# Minibinder designs against a FadR/GntR family regulator

The target was a FadR/GntR family transcriptional regulator from Bacillaceae.

Target sequence: MEPLKMTTVKIYEKIAEHLKQQILDGKLKPGERLPSDKELCQLYSVGRSTIREALSALKIMGLVESRQGEGSTICKVDPEDIGMPDFTGLLLSEQTILELMEARKSLEISNVELAASKRLDLDLKKFQQIIAQMEVNLLSNKESEKEDMLFHHTIAKATQNSIMVRLLDTISEQMEKAMKEIRRMGFSNPSSANIVLEEHRNIYQAIVEQDVEKAQKNMKNHLEHFECELRNYMKLKNK

Starting binder: SRRARRIRNFRRVLPPYGRFVRSLFRDALQAIADEPDGDGEEGRARVAALNAQEAREFVLAEVALRSFERQV

The predicted pose of the binder on its target:
Amino acid sequence: MEPLKMTTVKIYEKIAEHLKQQILDGKLKPGERLPSDKELCQLYSVGRSTIREALSALKIMGLVESRQGEGSTICKVDPEDIGMPDFTGLLLSEQTILELMEARKSLEISNVELAASKRLDLDLKKFQQIIAQMEVNLLSNKESEKEDMLFHHTIAKATQNSIMVRLLDTISEQMEKAMKEIRRMGFSNPSSANIVLEEHRNIYQAIVEQDVEKAQKNMKNHLEHFECELRNYMKLKNK
Amino acid sequence: SRRARRIRNFRRVLPPYGRFVRSLFRDALQAIADEPDGDGEEGRARVAALNAQEAREFVLAEVALRSFERQV
Repeated sequence: MEPLKMTTVKIYEKIAEHLKQQILDGKLKPGERLPSDKELCQLYSVGRSTIREALSALKIMGLVESRQGEGSTICKVDPEDIGMPDFTGLLLSEQTILELMEARKSLEISNVELAASKRLDLDLKKFQQIIAQMEVNLLSNKESEKEDMLFHHTIAKATQNSIMVRLLDTISEQMEKAMKEIRRMGFSNPSSANIVLEEHRNIYQAIVEQDVEKAQKNMKNHLEHFECELRNYMKLKNK
Repeated sequence: SRRARRIRNFRRVLPPYGRFVRSLFRDALQAIADEPDGDGEEGRARVAALNAQEAREFVLAEVALRSFERQV
């Protein structure tokens, strides 16, 4: 009888996972030096080879780096590296599409709050141009997908926070991939272009007024309308 | 004020973003597991790379938040 499936989770993997979780929870900070190999051996009651295997796993993950003779340091991560790997060909589950929508709502409601409070006249001119083009597209029976993306991106830029812009870019990229696949499966947007344009106008007007609460409410309504339609489509498809 | 508002907004974004990241990586790991040879040597290497990337995404988010907090 093999006693070992529960014991083939190697002790070094448990140590690596524990240290990884300390980093993720912020208890070990970027740039911070880890305890020495000897100290880690004492903390975890294991031999040196086990600690070195655990640290090697963290180095492969990019969480830790070592300098010759000086032990290990938690990597500093450049904020410009925020972004998802290319999952070309990956079909997102329904749950992941819904979590993407939750992340999008939280991010864009936050973005529009900052944009409404901090907008410049130049930002307003940009919004006006985008909405005018959406109106032209509507009258010409053309899609406004590009203008929609630019509208939301312009809100993110108006926050004057490069991290918020990068998070939006990450989420938008994944949303675009998800929508391409959903439309390939037969989803057509049931919302009329008139309703969608009016939703953007309502957000724009709240930004003009610098009415933070109205801007947040209008963005939430806009995103929940789209989410509701996605949920309805996905429920029908599952039957 | 403006700085406090930035910190509050970023903290509201991180939990939902984290749930999305975990769900996305779960889908990617499941896709490897569904391949005929997903538990072989190449499959295990791909799983290890995905786990490292997921951890890096969370570290990136924490670094960004801490950079914000230190500026306030």

All structures and outcomes here were predicted by computation, without experimental checks.

Design 1. Once Leu60Met was made in the starting binder, the predicted interaction was badly undermined. Leu60, in the second helix, had rested against target Val77 and Asp81, whereas the variant could not be placed reliably. Compact, branched leucine may suit this spot better than flexible methionine.

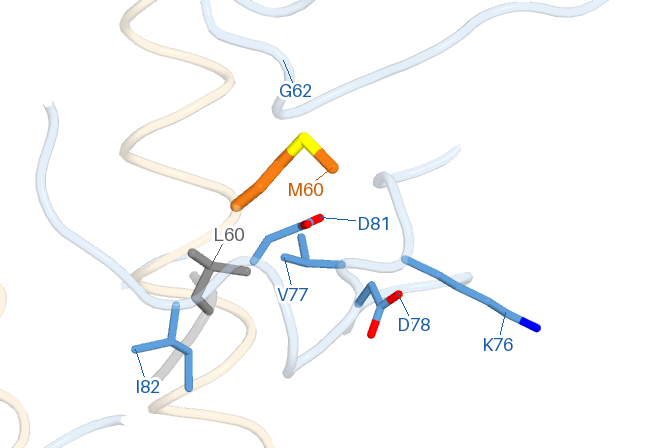
Leu60Met overlaid on the earlier pose near target Val77 and Asp81, with the old side chain gray, the new orange and target residues blue. Dashes in these pictures mark polar contacts in a single prediction; the text follows the consensus of the predictions, so the two can differ.

Design 2. The Arg2His/Phe20Ile/Arg66Pro variant was predicted to bind far more weakly than the starting binder, with no dependable pose. Neither arginine had held a steady contact, but first-helix Phe20 had touched target Thr96, Glu99, Leu100 and Gln174. Losing that ring or putting proline in the second helix could each have hurt.

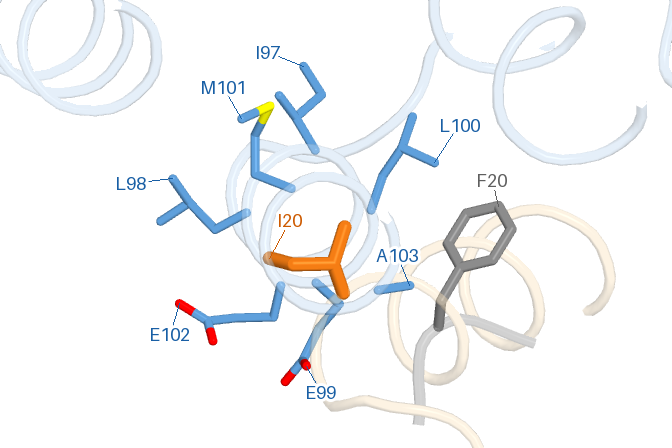
Phe20Ile overlaid on the earlier pose near target Glu99, Leu100 and Ala103.

Design 3. For predicted binding, Ser67Ala was a large step backward. Ser67, late in the second helix, had no lasting target contact, so the contacts did not explain why the variant's placement became uncertain.

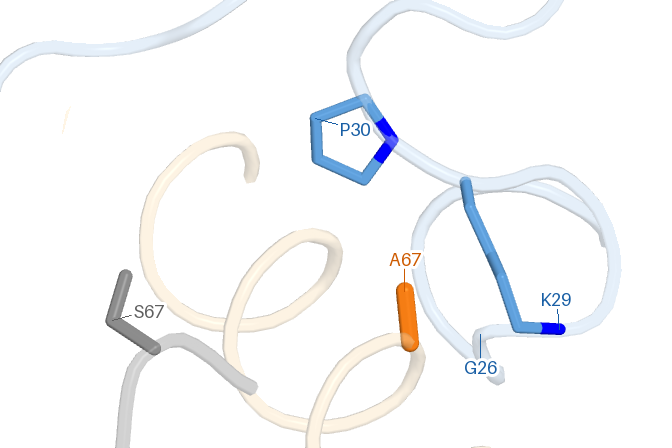
Ser67Ala overlaid on the earlier pose near target Gly26, Lys29 and Pro30.

Design 4. With Phe58Leu, the modelled interaction was strengthened, and this became the best design so far. Neither side chain at this second-helix position touched the target steadily. Binder Arg19 gained packing against target Glu99, suggesting an indirect effect.

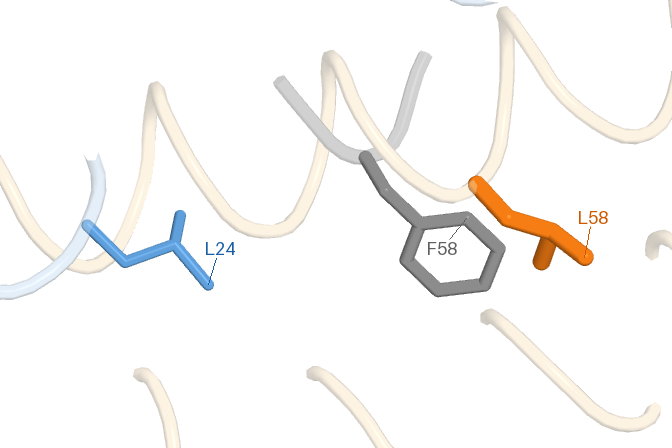
Phe58Leu with target Leu24.

Design 5. Ile7Arg/Arg12Gln/Ala64Leu was predicted to bind about as well as design 4 and was not kept. Binder Leu64 reached beyond target Ile163 to Val77, Asp78, Pro79 and Ile82. Gln12, however, lacked arginine's salt bridge to target Glu113 and hydrogen bond to Ser110, so gains and losses may have cancelled. Position 7 stayed out of contact.

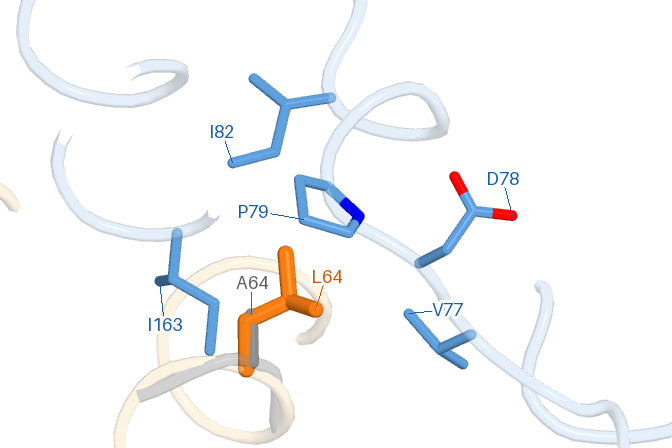
Ala64Leu with target Val77, Pro79, Ile82 and Ile163.

Design 6. In computed binding, Val13Ser was a major setback from design 4, leaving no trustworthy pose. Val13, in the first helix, had leaned on target Leu107. A small polar serine probably could not replace that hydrophobic contact.

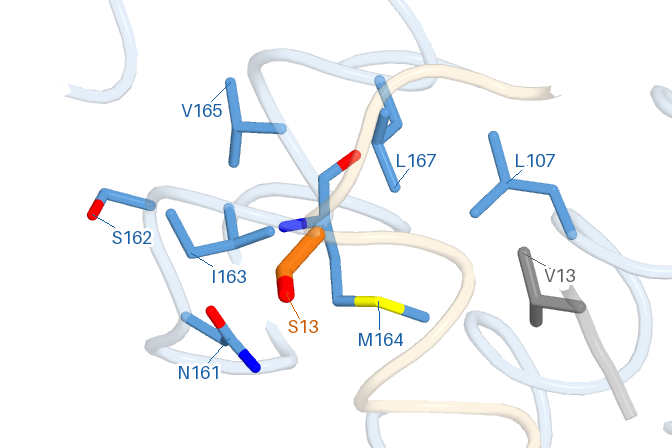
Val13Ser overlaid on the earlier pose near target Leu107, Met164 and Leu167.

Design 7. After Asn9Phe/Phe68Lys/Arg70His, the predicted interaction was much weaker than in design 4, and the pose was unresolved. Binder Asn9 had grazed target Ser110 and Leu114, Phe68 had packed against target Asn161, and Arg70 had hydrogen-bonded to the backbone of target Leu24. Any of the replacements could have been responsible.

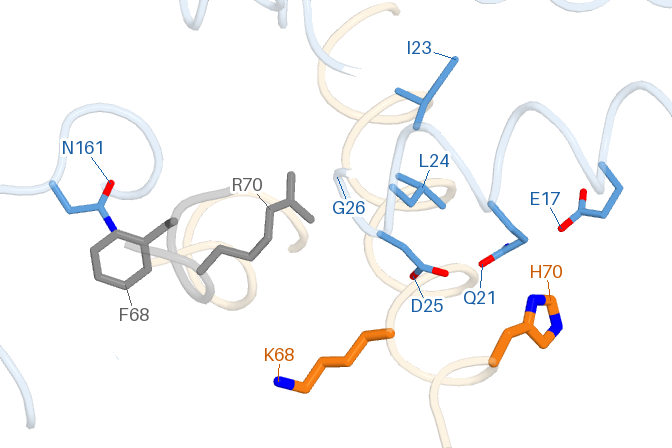
Arg70His and Phe68Lys overlaid on the earlier pose near target Leu24 and Asn161.

Design 8. Phe25Arg/Asp27Glu/Glu57Phe was predicted to bind far less tightly than design 4. Binder Phe25 had covered target Met84, Pro85 and Phe87, while arginine only brushed Phe87, plausibly because a charge suited this hydrophobic loop poorly. Glu27 kept the hydrogen bonds to target Ser93 and Thr96, but Phe57 lost the one to the Gly83 backbone. The separate effects were not resolved.

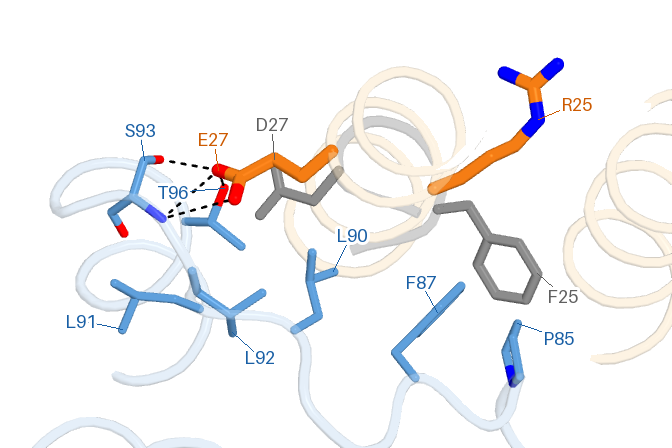
Asp27Glu and Phe25Arg with target Pro85, Phe87, Ser93 and Thr96.

Design 9. For predicted binding, Pro16Asp/Leu24Tyr/Val59Gly improved on design 4, becoming the best design so far. Like leucine, binder Tyr24 touched target Met84, Phe87 and Gln174, but it traded Thr96 for Leu90 and Leu92 and hydrogen-bonded to the Pro85 backbone. A ring with a hydroxyl seemed well matched to this loop. Binder Asp16 added a hydrogen bond to target Ser106, despite lying near the like charge of Glu102, while Gly59 gave up most packing on target Met61 and Leu63. No replacement could be credited alone.

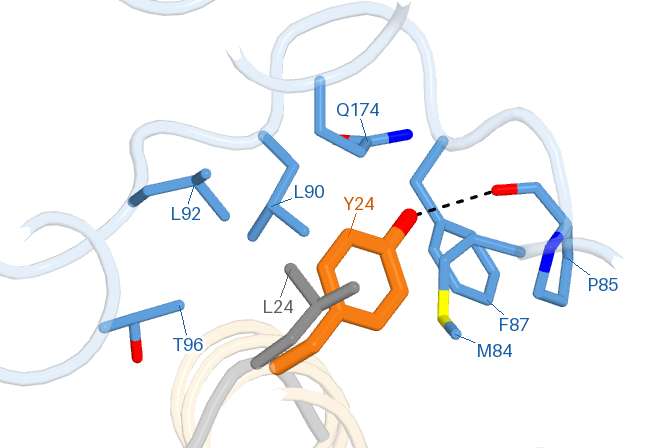
Leu24Tyr with target Met84, Pro85, Phe87, Leu90 and Leu92.

Design 10. Once Glu57Gln was made, the modelled interaction stayed about level with design 9, which was retained. Glutamine preserved the second helix's packing on target Ile82, Gly83 and Met84 and its hydrogen bond to the Gly83 backbone, adding another to the Asp81 backbone. The negative charge appeared dispensable.

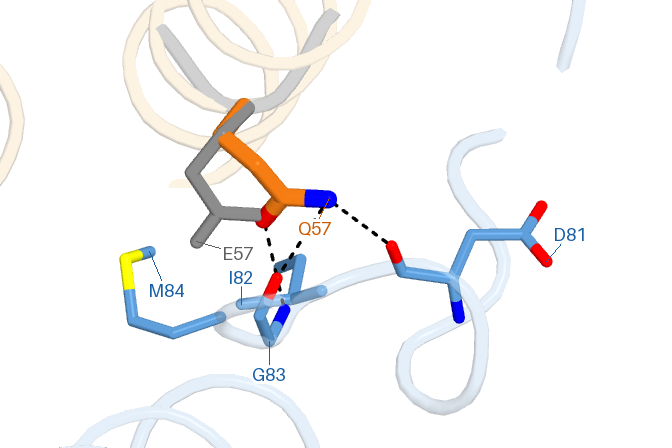
Glu57Gln with target Asp81, Ile82, Gly83 and Met84.

Design 11. The Phe20Leu/Val63Leu/Arg66Trp variant was predicted to bind more weakly than design 9. Binder Leu20 kept target Met84, Glu99 and Leu100 and gained Ala103, but lost Thr96 and Gln174, perhaps lacking the ring's reach. Binder Leu63 exchanged target Ile23 and Leu24 for Cys75, and Trp66 lay against target Leu24 as arginine had. The cause was not isolated.

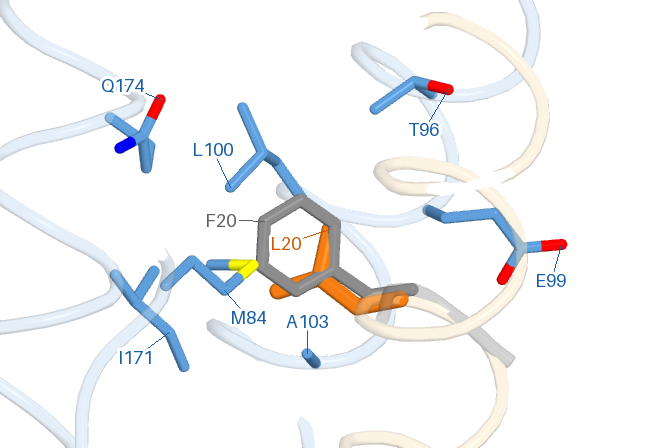
Phe20Leu with target Met84, Thr96, Glu99, Leu100 and Gln174.

Design 12. In predicted binding, Phe20Asn/Arg26Glu/Ala52Gln fell far behind design 9 and gave no reliable placement. Binder Arg26 and Ala52 had only skimmed target Gln95 and Ile60, respectively. Exchanging the well-packed Phe20 for a small polar residue was the likeliest cause, though unproven.

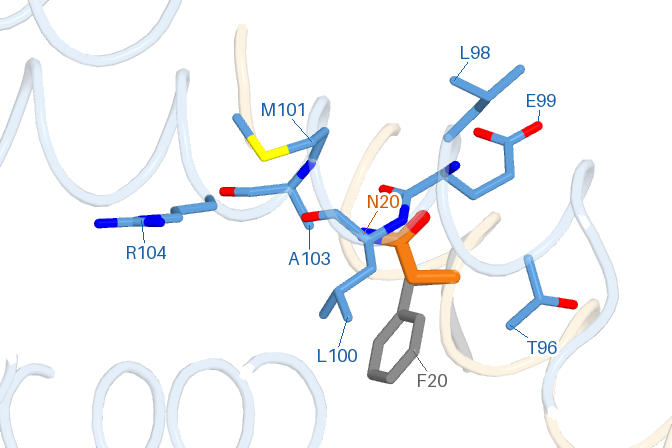
Phe20Asn overlaid on the earlier pose near target Thr96, Glu99 and Leu100.

Design 13. With Ala52Pro/Arg56Ala/Leu65Tyr, the computed interaction was severely undermined relative to design 9, and the pose became uncertain. Binder Arg56 had packed on target Met61 and formed a salt bridge with Asp81, both probably beyond alanine's reach. Proline may also have distorted the second helix, and tyrosine may have crowded binder Leu65's contact with target Leu167.

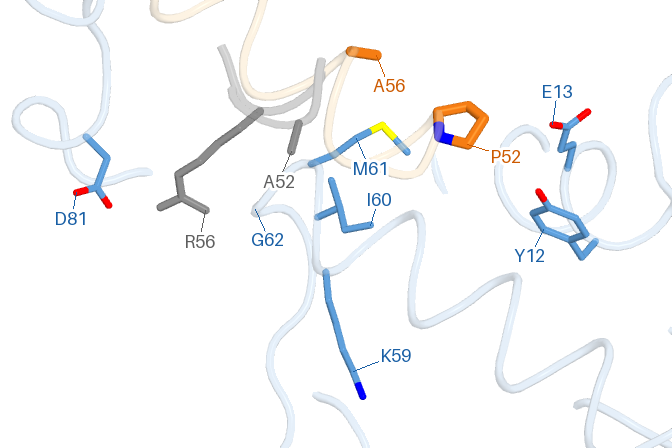
Arg56Ala and Ala52Pro overlaid on the earlier pose near target Ile60, Met61 and Asp81.

Design 14. Glu62Pro was predicted to bind much more weakly than design 9, without a credible pose. Binder Glu62 had formed a salt bridge with target Lys20 and rested on target Leu24. Proline removed the charge and may also have disturbed the second helix.

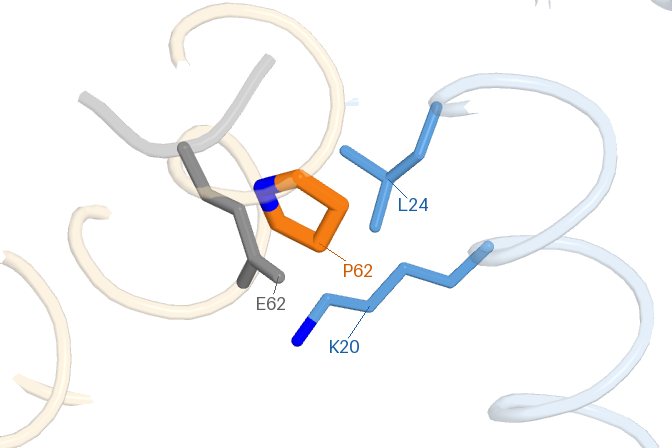
Glu62Pro overlaid on the earlier pose near target Lys20 and Leu24.

Design 15. For modelled binding, Phe20Met/Ala28Val/Leu60Phe was a long step back from design 9, and the binder shifted position. Met20 retained only target Leu100, Val28 lost alanine's contact with target Phe87, and Phe60 left target Gly62, Val77 and Asp81 for Arg166. Extra bulk at 28 or 60, or the missing ring at 20, might have displaced it.

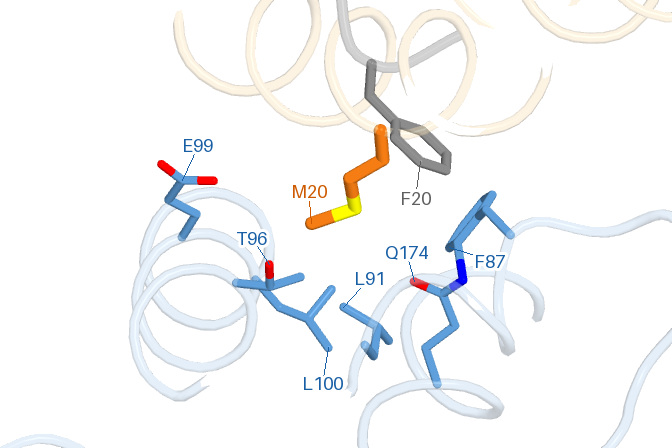
Phe20Met, with the old binder overlaid on the new pose, near target Thr96, Leu100 and Gln174.

Design 16. After Gln53Met, the predicted interaction was essentially unchanged, so design 9 remained the best design so far. Both second-helix side chains lay against target Pro85, suggesting that this contact did not need the amide.

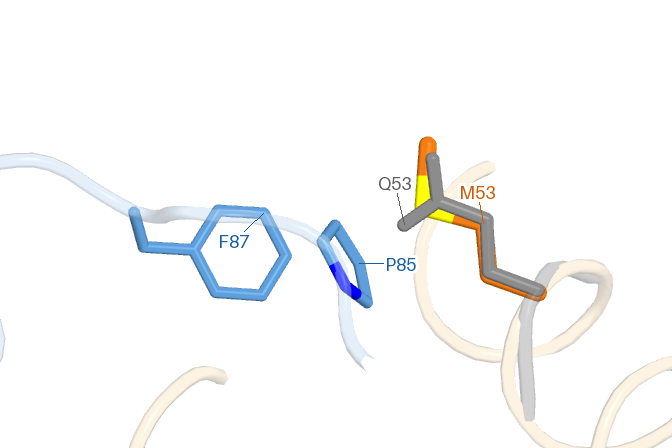
Gln53Met with target Pro85 and Phe87.

Design 17. Arg6Trp/Pro15Arg/Gly59Val was predicted to bind more tightly than design 9 and became the best design so far. Binder Arg6 had packed on target Glu113; tryptophan also hydrogen-bonded to it and extended its ring onto Leu114. Val59 restored packing on target Met61 and Leu63. Position 15 made no steady contact, but removing proline may have steadied the first helix, where Phe10 gained target Ile163 and Leu167, and Tyr17 gained Ile82. Binder Arg19 lost its salt bridge to target Glu99. The credit could not be divided.

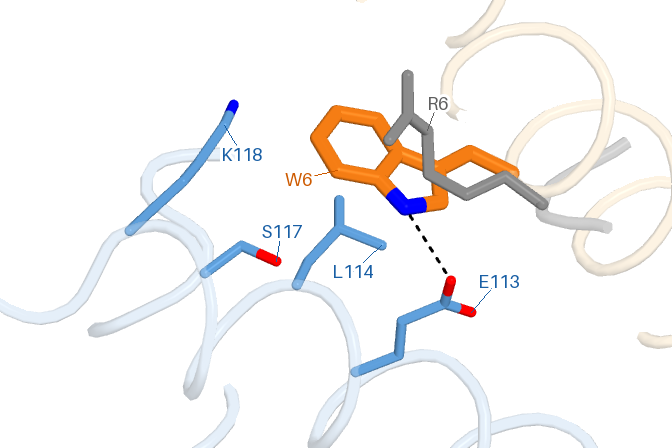
Arg6Trp with target Glu113, Leu114, Ser117 and Lys118.

Design 18. In predicted binding, Glu62Leu was a large step backward from design 17, with no dependable pose. Leucine suits helices but could not preserve the salt bridge to target Lys20. Together with design 14, this suggested that the acidic group itself mattered.

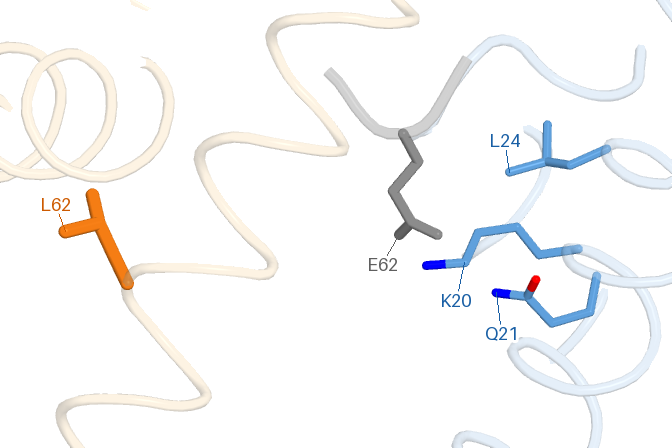
Glu62Leu overlaid on the earlier pose near target Lys20, Gln21 and Leu24.

The best overall was design 17, carrying Arg6Trp/Pro15Arg/Pro16Asp/Leu24Tyr/Phe58Leu. It had a confidently modelled interface and far better predicted binding than the starting binder.

Final binder: SRRARWIRNFRRVLRDYGRFVRSYFRDALQAIADEPDGDGEEGRARVAALNAQEARELVLAEVALRSFERQV

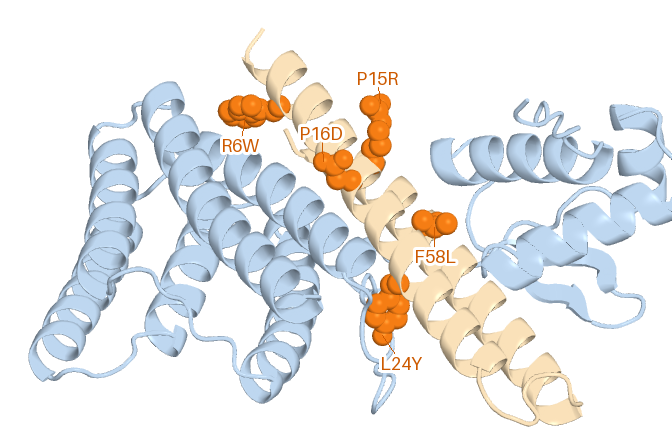
The final complex, with the target pale blue, the binder pale orange and side chains differing from the start as orange spheres.

The predictions favored a largely hydrophobic first helix on the binder: Val13 against target Leu107, Phe10 and Tyr17 around target Leu167, Phe20 against target Leu100, and Tyr24, Phe25 and small Ala28 along the target loop containing Phe87. Polar contacts flanked these, from binder Trp6 to target Glu113, Asp16 to Ser106, and Ser23 and Asp27 to Thr96. Support for the aromatic residues at 6, 20, 24 and 25 came from combined replacements.

On the second helix, the predictions favored Leu60 beside target Val77, acidic Glu62 facing target Lys20, and leucine over phenylalanine at 58. Binder Ser67, which ended up against target Pro79 and Ile163, was also worth keeping. Position 53 tolerated methionine, and 57 glutamine. The clearest things to avoid were serine at 13, methionine at 60, alanine at 67 and loss of the acid at 62. Less certainly, the predictions argued against removing the rings at 20 and 25 or introducing proline into the second helix.